Designing a minibinder against a DUF192 domain-containing protein

The target is a DUF192 domain-containing protein from Alphaproteobacteria: MPLAACSDDSRLVVNSASGAHAFTVEVVDTPETRAQGLMYVMELAPDAGMLFDFKEERGVSFWMRNTFIPLDMIFITADGVVKNVHVNARPHDTTSIPSDGPVQYVLEIPGGRSVELGIEAGDMVEHARIAPAQ

The starting minibinder is: ERDYRIEVDIAKKGDVVFVELTVKFRRPGYPQTRLFAYEVSEFDERLYEEFKKQGLDPDIAREVFEAIDRFLKRVR

The two are predicted to dock like this:
């Protein structure tokens, strides 16, 4: 059983009807790092991702400008519930991709992985930064 | 007077300007955050039109454009 410590920001698990799905994530929690996101990244391993932490819930909108690989965007509430999933955002697409209501976190993973794994709205996300609902 | 507040966080890395815009309305609701990235060479009055295409209220679009303009003048 892995240690749950504040220094272990890289492990994230999505608990779906299909099972538990683990990712190794980079956390971005400043305006600069969030705005850059995965721009200019040429590849992302199937179990890798980026976790955006906005510190408080808000509506968020993303785009794929200067983003070279397709991504799934998983919008997550402050208490770790998947609010909605945007599948296969297309590289270089400047169309705005909004969350479906207030969220605090966004998980970006390789495009199509959410469908492959059966990740969908209502799934529970575990991560050191995410305090689960009681 | 106005029914919103904005926070614009701007950083430059090389030739790219990264912008995080958060709009907080006075009426009930939750803040809206948008993420932008532009090359410095792309910064001109067309960017104002781009902000409007992204759904920003014209007054907010102007404030964001002016904030980026002020930022770019400071980093010279």
């Amino acid at each position: 059983m892995p240690l749950a410590a504040c220094s272990d920001d890289s492990r994230l698990v999505v608990n779906s009807a299909s099972g538990a799905h683990a990712f190794t994530v980079e956390v971005v929690d400043t305006p600069e790092t969030r705005a850059q996101g995965l721009m200019y990244v040429m590849e992302l391993a199937p179990d890798a991702g980026m976790l955006f932490d906005f510190k408080e819930e808000r509506g968020v909108s993303f785009w794929m400008r200067n983003t070279f690989i397709p991504l799934d965007m998983i919008f997550i509430t402050a208490d770790g519930v998947v609010k909605n999933v945007h599948v296969n955002a297309r590289p270089h697409d400047t169309t705005s991709i909004p969350s479906d209501g207030p969220v605090q976190y966004v998980l970006e993973i390789p495009g199509g992985r959410s469908v492959e794994l059966g990740i969908e709205a209502g799934d529970m996300v575990e991560h050191a930064r995410i305090a689960p609902a009681q | 007077e106005r029914d919103y507040r904005i926070e614009v966080d701007i950083a430059k890395k090389g030739d790219v300007v990264f912008v995080e815009l958060t709009v907080k309305f006075r009426r009930p609701g939750y803040p809206q955050t948008r993420l932008f990235a532009y090359e410095v060479s792309e910064f001109d009055e067309r960017l104002y039109e781009e902000f409007k295409k992204q759904g920003l209220d014209p007054d907010i679009a102007r404030e964001v454009f002016e904030a980026i303009d002020r930022f770019l003048k400071r980093v010279r």

Every structure and binding effect described here is computed, not measured.

1. We mutate the binder with P31->K, T33->S and A37->Y. These third-strand residues hydrogen-bond to the target: P31 and T33 at G59, and A37 at R65. T33 also packs against target F54 and R58. The predicted verdict is strongly detrimental. No reliable complex emerges, perhaps because the strand pairing is disturbed, so the start remains the incumbent.

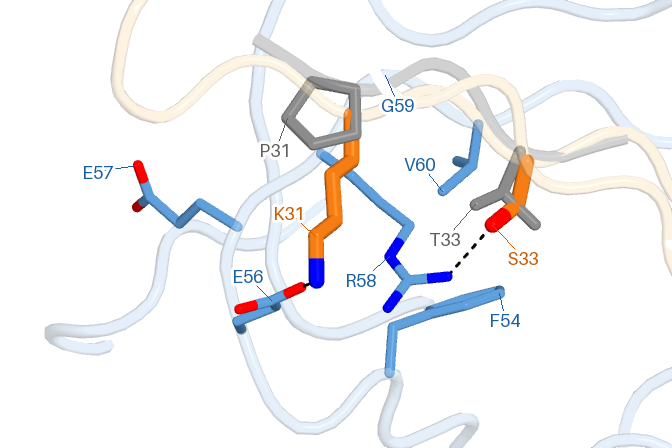
T33->S and P31->K near target F54, R58 and G59, with old side chains gray, new ones orange and target residues blue. The close-ups each come from a single predicted structure, whose polar contacts are dashed; the description keeps to bonds found in a majority of the models.

2. Next come E20->D, Y30->H and Q54->D. E20 forms a salt bridge with target R34, Y30 rests on target R58 and P102, and Q54 touches target W63. Against the incumbent, predicted affinity falls sharply. The binder cannot be placed confidently. Aspartate might be too short for the bridge, but the mutations cannot be separated.

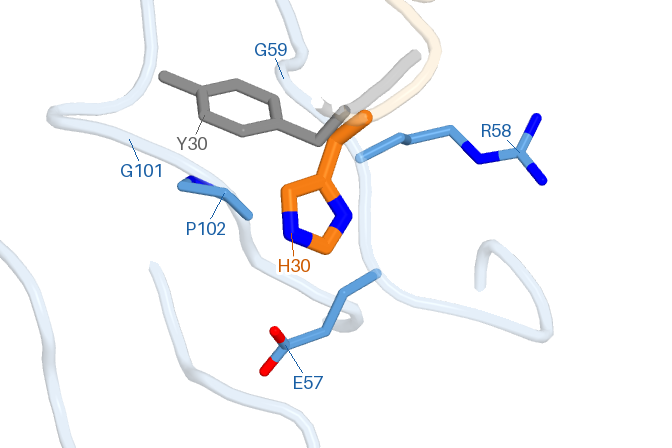
Y30->H beside target R58, G59 and P102.

3. Consider R34->Y and Y38->F. Binder R34 only grazes target S61 and S96, while Y38 lies against target W63 and R65. Predicted binding improves, giving a new incumbent. Y34 settles on target S61 and F38 loses steady contact, while L35 and A37 gain backbone pairing with target S61, W63 and R65. Better strand pairing is the likely benefit.

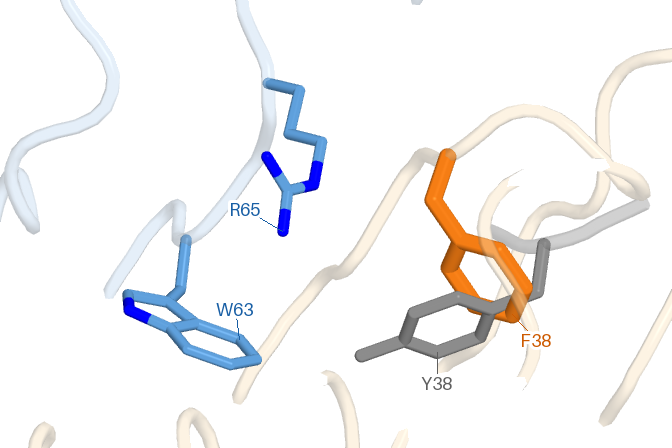
Y38->F with target W63 and R65.

4. Now we try E20->L, P31->A and E50->N. E20 and E50 form salt bridges with target R34 and R65 respectively, and P31 touches target R58. The computed verdict is severely detrimental. There is no trustworthy pose, plausibly because both arginines lose their acidic partners.

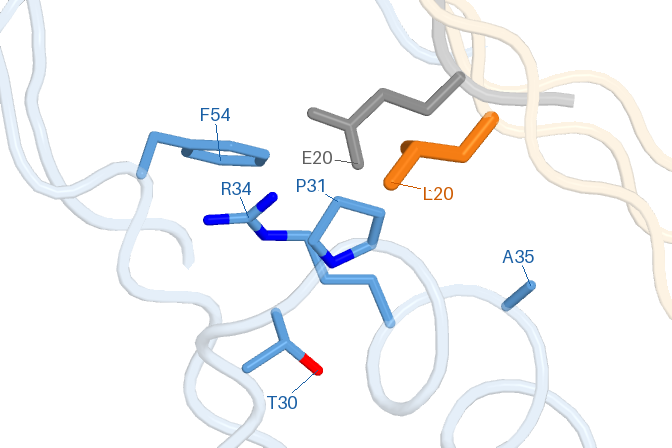
E20->L near target P31 and R34.

5. This mutant carries Y30->Q and E42->N. Y30 covers target R58, G59, G101 and P102, and E42 pairs with target R65. Modelled affinity drops below the incumbent's. Q30 keeps only target P102, and N42 just brushes target N66. Losing the ring's surface, the salt bridge or both could explain it.

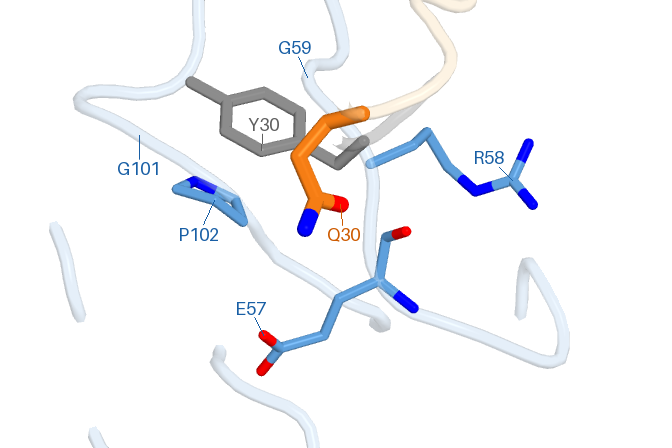
Y30->Q with target R58, G101 and P102.

6. Take F18->L, A37->T and L47->I. F18 lies on target A35, Q36, L38 and M39, A37 touches target M64, and L47 skims target W63. Predicted binding is essentially unaffected, and the incumbent stays. L18 sits on target E32, A35 and Q36, while T37 hydrogen-bonds to target W63 and R65. L35 loses its backbone bond to target W63, so gains and losses may cancel.

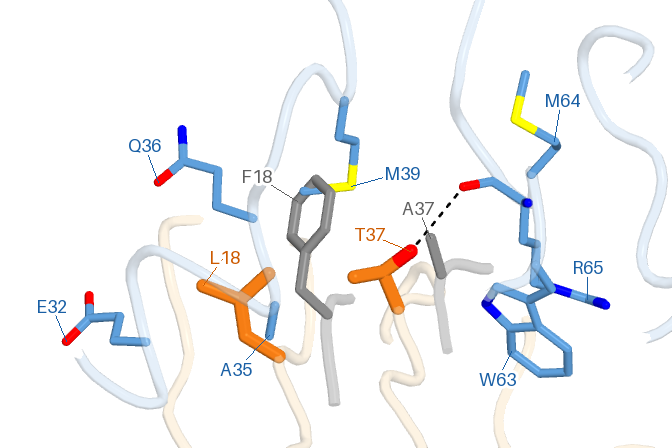
A37->T and F18->L among target A35, Q36, M39 and W63.

7. Here we have L35->F and F51->Y. L35 nestles against target R34, F54 and F62, and F51, on the binder's helix, meets target W63. The predicted effect is heavily detrimental. F35 keeps those side-chain neighbors but loses the backbone pairing, and Y51 leaves target W63. The larger ring or the added hydroxyl may unseat the strand.

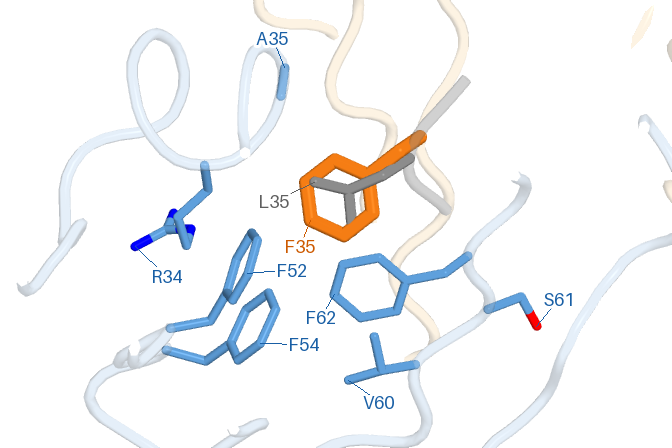
L35->F near target R34, F54 and F62.

8. We turn to K13->L, E20->N and P31->Q. K13 touches target M39, E20 bridges to target R34, and binder P31 rests on target R58. With the incumbent as baseline, computed affinity is lower. L13 keeps its contact and Q31 adds a hydrogen bond to target E56. N20 still hydrogen-bonds to target R34, but a neutral amide is probably a poor substitute for the charge.

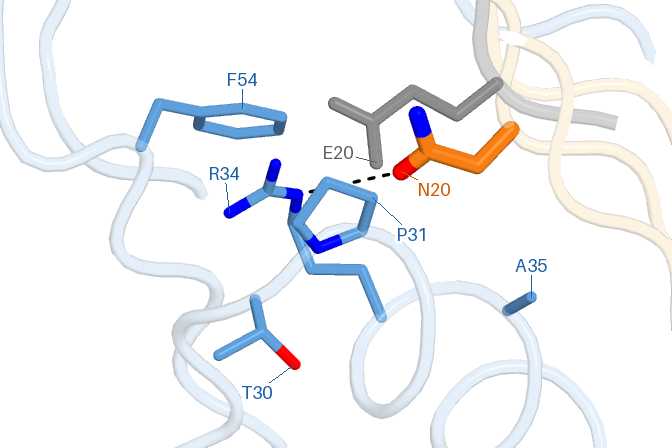
E20->N beside target P31 and R34.

9. The mutations are E20->G, L35->Q and F51->E, at residues that meet target R34, F62 and W63 respectively. Predicted binding suffers badly. No dependable complex forms. Removing the salt bridge while putting polar groups against aromatic surfaces is the likely cause.

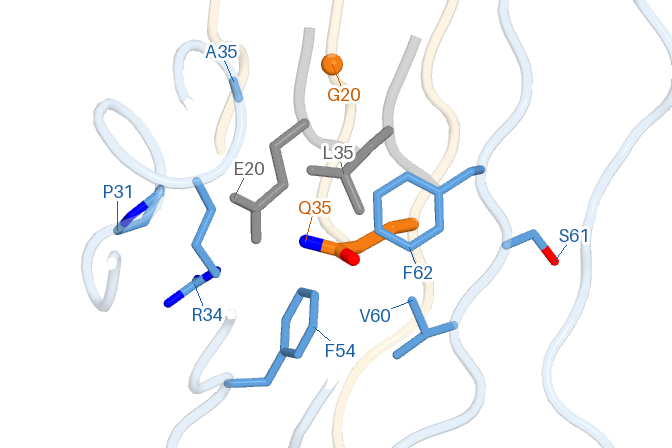
L35->Q and E20->G, laid onto the earlier design's pose, near target R34, F54 and F62.

10. Next are A37->L, E50->V and Q54->L. A37 touches target M64, E50 pairs with target R65, and both E50 and Q54 contact target W63. The modelled verdict is strongly detrimental, with no convincing pose. Leucine may crowd position 37, as tyrosine may have in mutant 1, though a salt bridge is also removed.

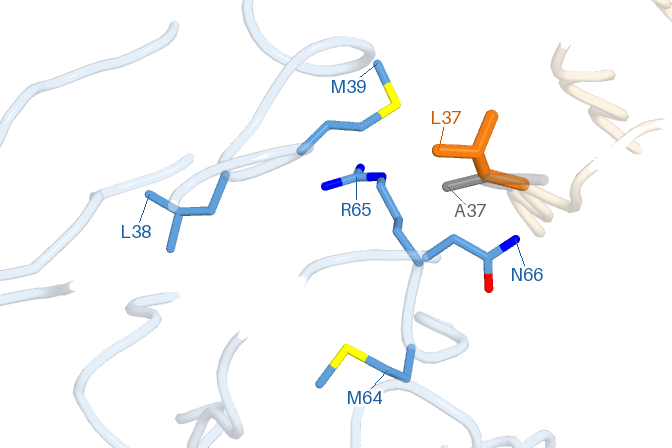
A37->L near target M39, M64 and R65.

11. Now we combine L35->F, F36->V and Q54->R. L35 sits against target F54 and F62, while F36 and Q54 touch target W63. Predicted affinity stays near baseline, so the incumbent stands. F35 keeps its backbone pairing this time, V36 holds target W63, and R54 hydrogen-bonds to the backbone of target T94. Phenylalanine can apparently fit at 35, which casts suspicion on F51->Y in mutant 7, although the accompanying mutations here could be compensating.

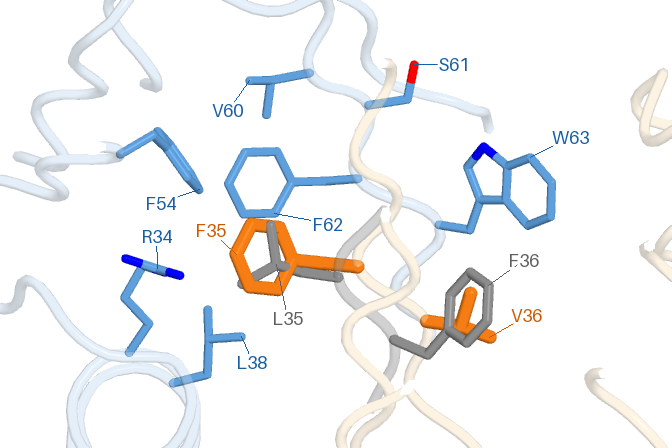
L35->F and F36->V with target F54, F62 and W63.

12. Consider D9->E, E20->K and Y30->F. D9 and E20 touch target P31, E20 also bridges to target R34, and Y30 lies on target R58 and P102. Computed binding suffers greatly. F30 keeps both those partners and E9 picks up a salt bridge with target R34. However, K20 puts a positive charge beside that arginine, and repulsion probably outweighs the new bridge.

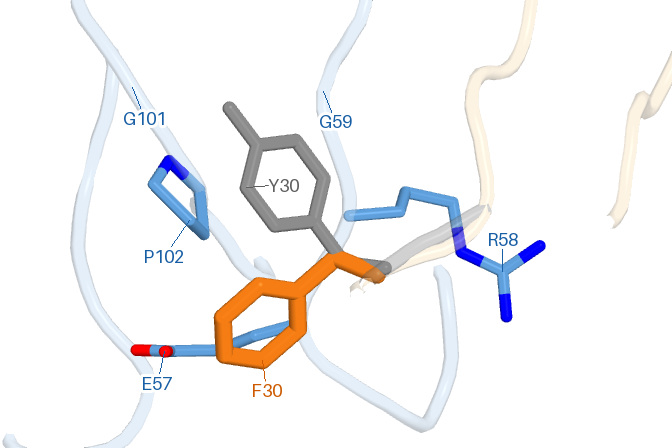
Y30->F with target E57, R58 and P102.

13. This mutant has V19->M, T22->Q and Y34->T. V19 and T22 graze target A35 and R58 respectively, and Y34 packs against target S61. The prediction is sharply detrimental. Q22 gains a hydrogen bond to target R58, but T34 scarcely reaches target S61, and backbone pairing with target W63 and R65 disappears. The tyrosine may help hold the strand in place.

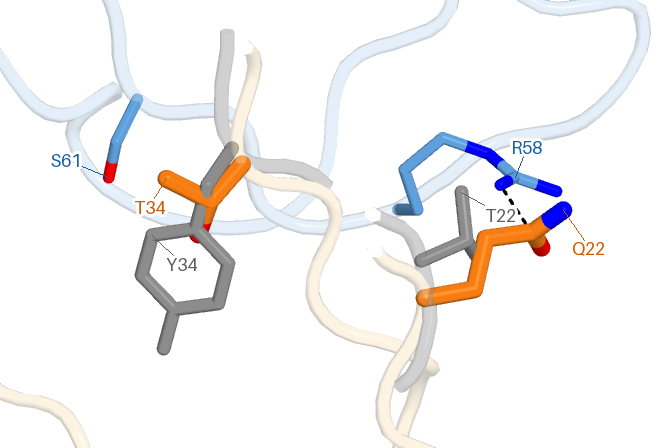
T22->Q and Y34->T with target R58 and S61.

14. We try P31->S, A37->G and Q54->S. Binder P31 touches target R58 and pairs with target G59, A37 contacts target M64 and R65, and Q54 meets target W63. Predicted affinity rises, and this mutant becomes the incumbent. S31 keeps the backbone bond, while G37 and S54 make only glancing contact. Elsewhere, K13 gains a salt bridge with target E32. Smaller side chains may let the binder settle differently, but no single mutation can be credited.

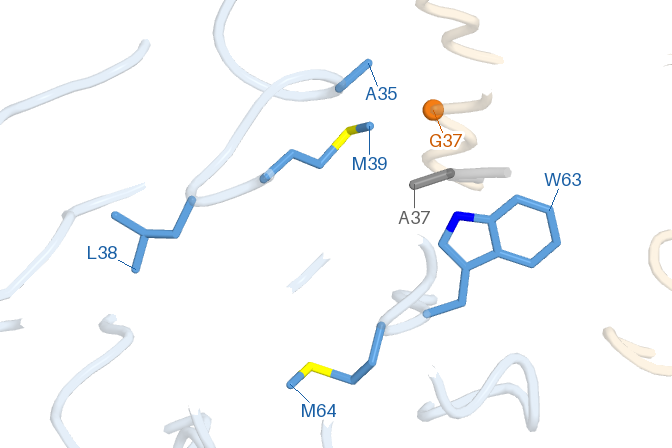
A37->G near target A35, M39 and W63.

15. Take E20->K, L35->N and E39->R. E20 pairs with target R34, L35 contacts target F52, F54 and F62, and E39 hydrogen-bonds to target Y40. Modelled binding suffers severely. No credible pose remains, probably reflecting charge reversal beside the arginine and a polar amide in a hydrophobic patch.

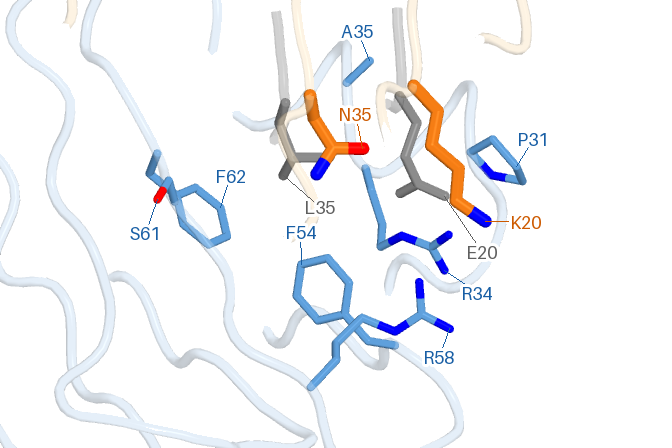
L35->N and E20->K near target R34, F54 and F62.

16. Here are V16->M and L47->I. V16 rests on target Y40 and L47 on target W63. The computed verdict is heavily detrimental. M16 keeps its partner, but I47 loses the tryptophan, E39 stops packing on target Y40, and K13 leaves target E32. L47->I was tolerated in mutant 6, so either methionine is responsible or L47 matters more now that it packs there.

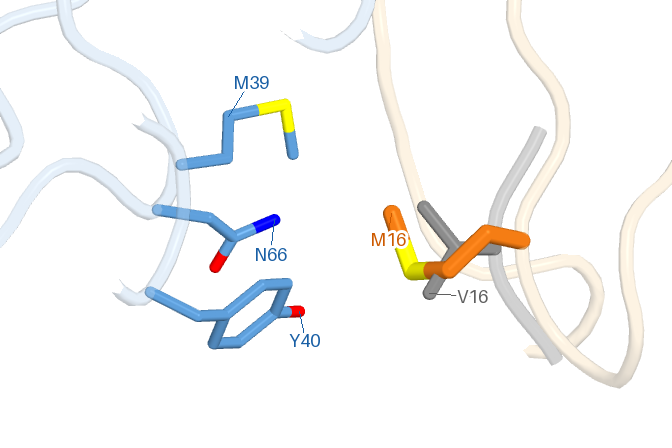
V16->M beside target M39, Y40 and N66.

17. Now come F18->H, Y34->Q and F36->Y. F18 covers target E32, A35, Q36 and M39, Y34 touches target S61, and F36 meets target W63. Against the incumbent, predicted affinity plunges. H18 and Q34 hydrogen-bond to target Q36 and S61 respectively, and Y36 stays on the tryptophan. The K13 salt bridge is lost. The new polar bonds seem poor replacements for packing.

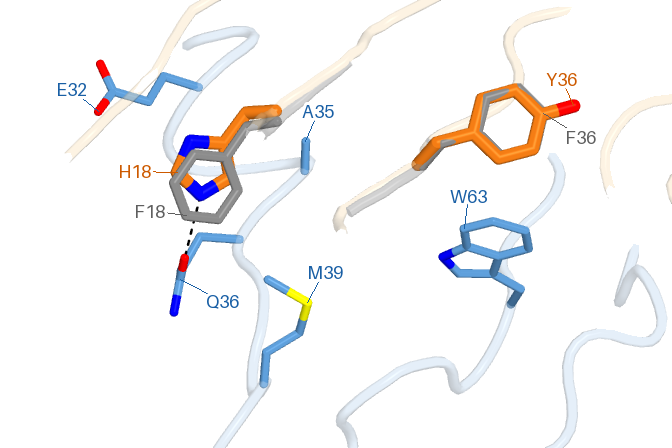
F18->H and F36->Y with target A35, Q36 and W63.

18. We combine E20->V, F36->M and E39->V, at residues that engage target R34, W63 and Y40 respectively. Predicted binding suffers greatly. The binder shifts: M36 keeps the tryptophan, V20 touches target R34 without a salt bridge, and V39 moves to target N66. The glutamates probably helped fix its position.

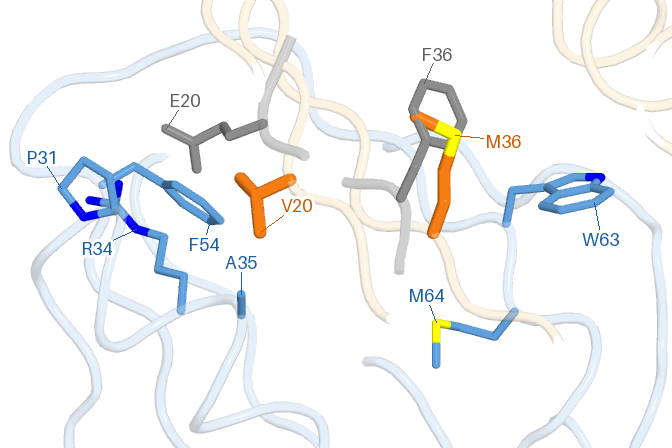
E20->V and F36->M near target R34 and W63.

19. Consider F18->L, Q32->N and Y48->F. F18 lies on target E32, A35, Q36 and M39, Q32 touches target G59 and hydrogen-bonds to target S61, and Y48 has no steady contact. The predicted verdict is beneficial, and this mutant takes over. L18 gives up target M39, N32 only brushes target G59, F48 still lacks steady contact, and the K13 salt bridge goes. The contacts do not explain the gain.

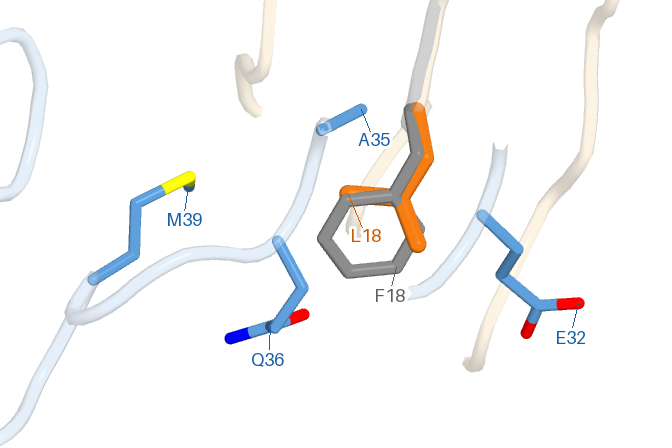
F18->L with target E32, A35, Q36 and M39.

The best design overall combines mutants 3, 14 and 19, and is predicted to bind far better than the start: ERDYRIEVDIAKKGDVVLVELTVKFRRPGYSNTYLFGFEVSEFDERLFEEFKKSGLDPDIAREVFEAIDRFLKRVR

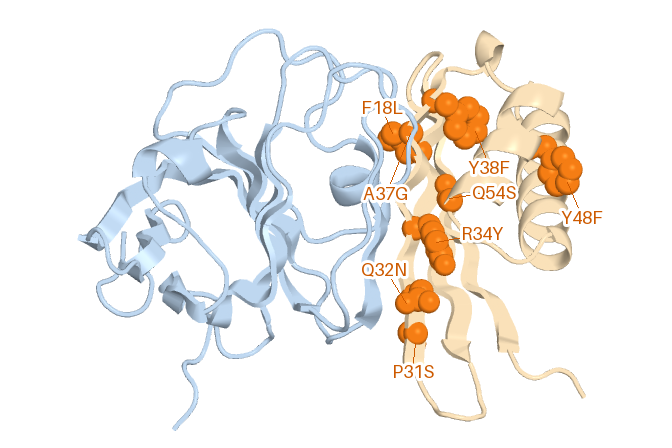
The final complex, with the target pale blue, the binder pale orange and side chains that differ from the start as orange spheres.

So what does this target want? The predictions favor a binder strand whose backbone pairs with target G59, S61 and W63, through S31, T33, L35 and G37. They favor a hydrophobic residue at binder position 35, preferably leucine, against target F52, F54 and F62, with tyrosine at 34 and a small residue at 37. Nonpolar side chains suit the surrounding surface: F36 and L47 on target W63, L18 on target A35 and Q36, and V16 on target Y40.

They also favor glutamates, with E20 facing target R34, E42 and E50 facing target R65, and E39 on target Y40. Every mutant that replaces E20 fares worse, as does every one that replaces Y30 or F51, although those rings lack steady contact in the final model. Because the mutations come in groups, these preferences are inferences, but the predictions argue against positive charge at 20, polar residues at 35, bulk at 37 and trading packing for an extra hydrogen bond.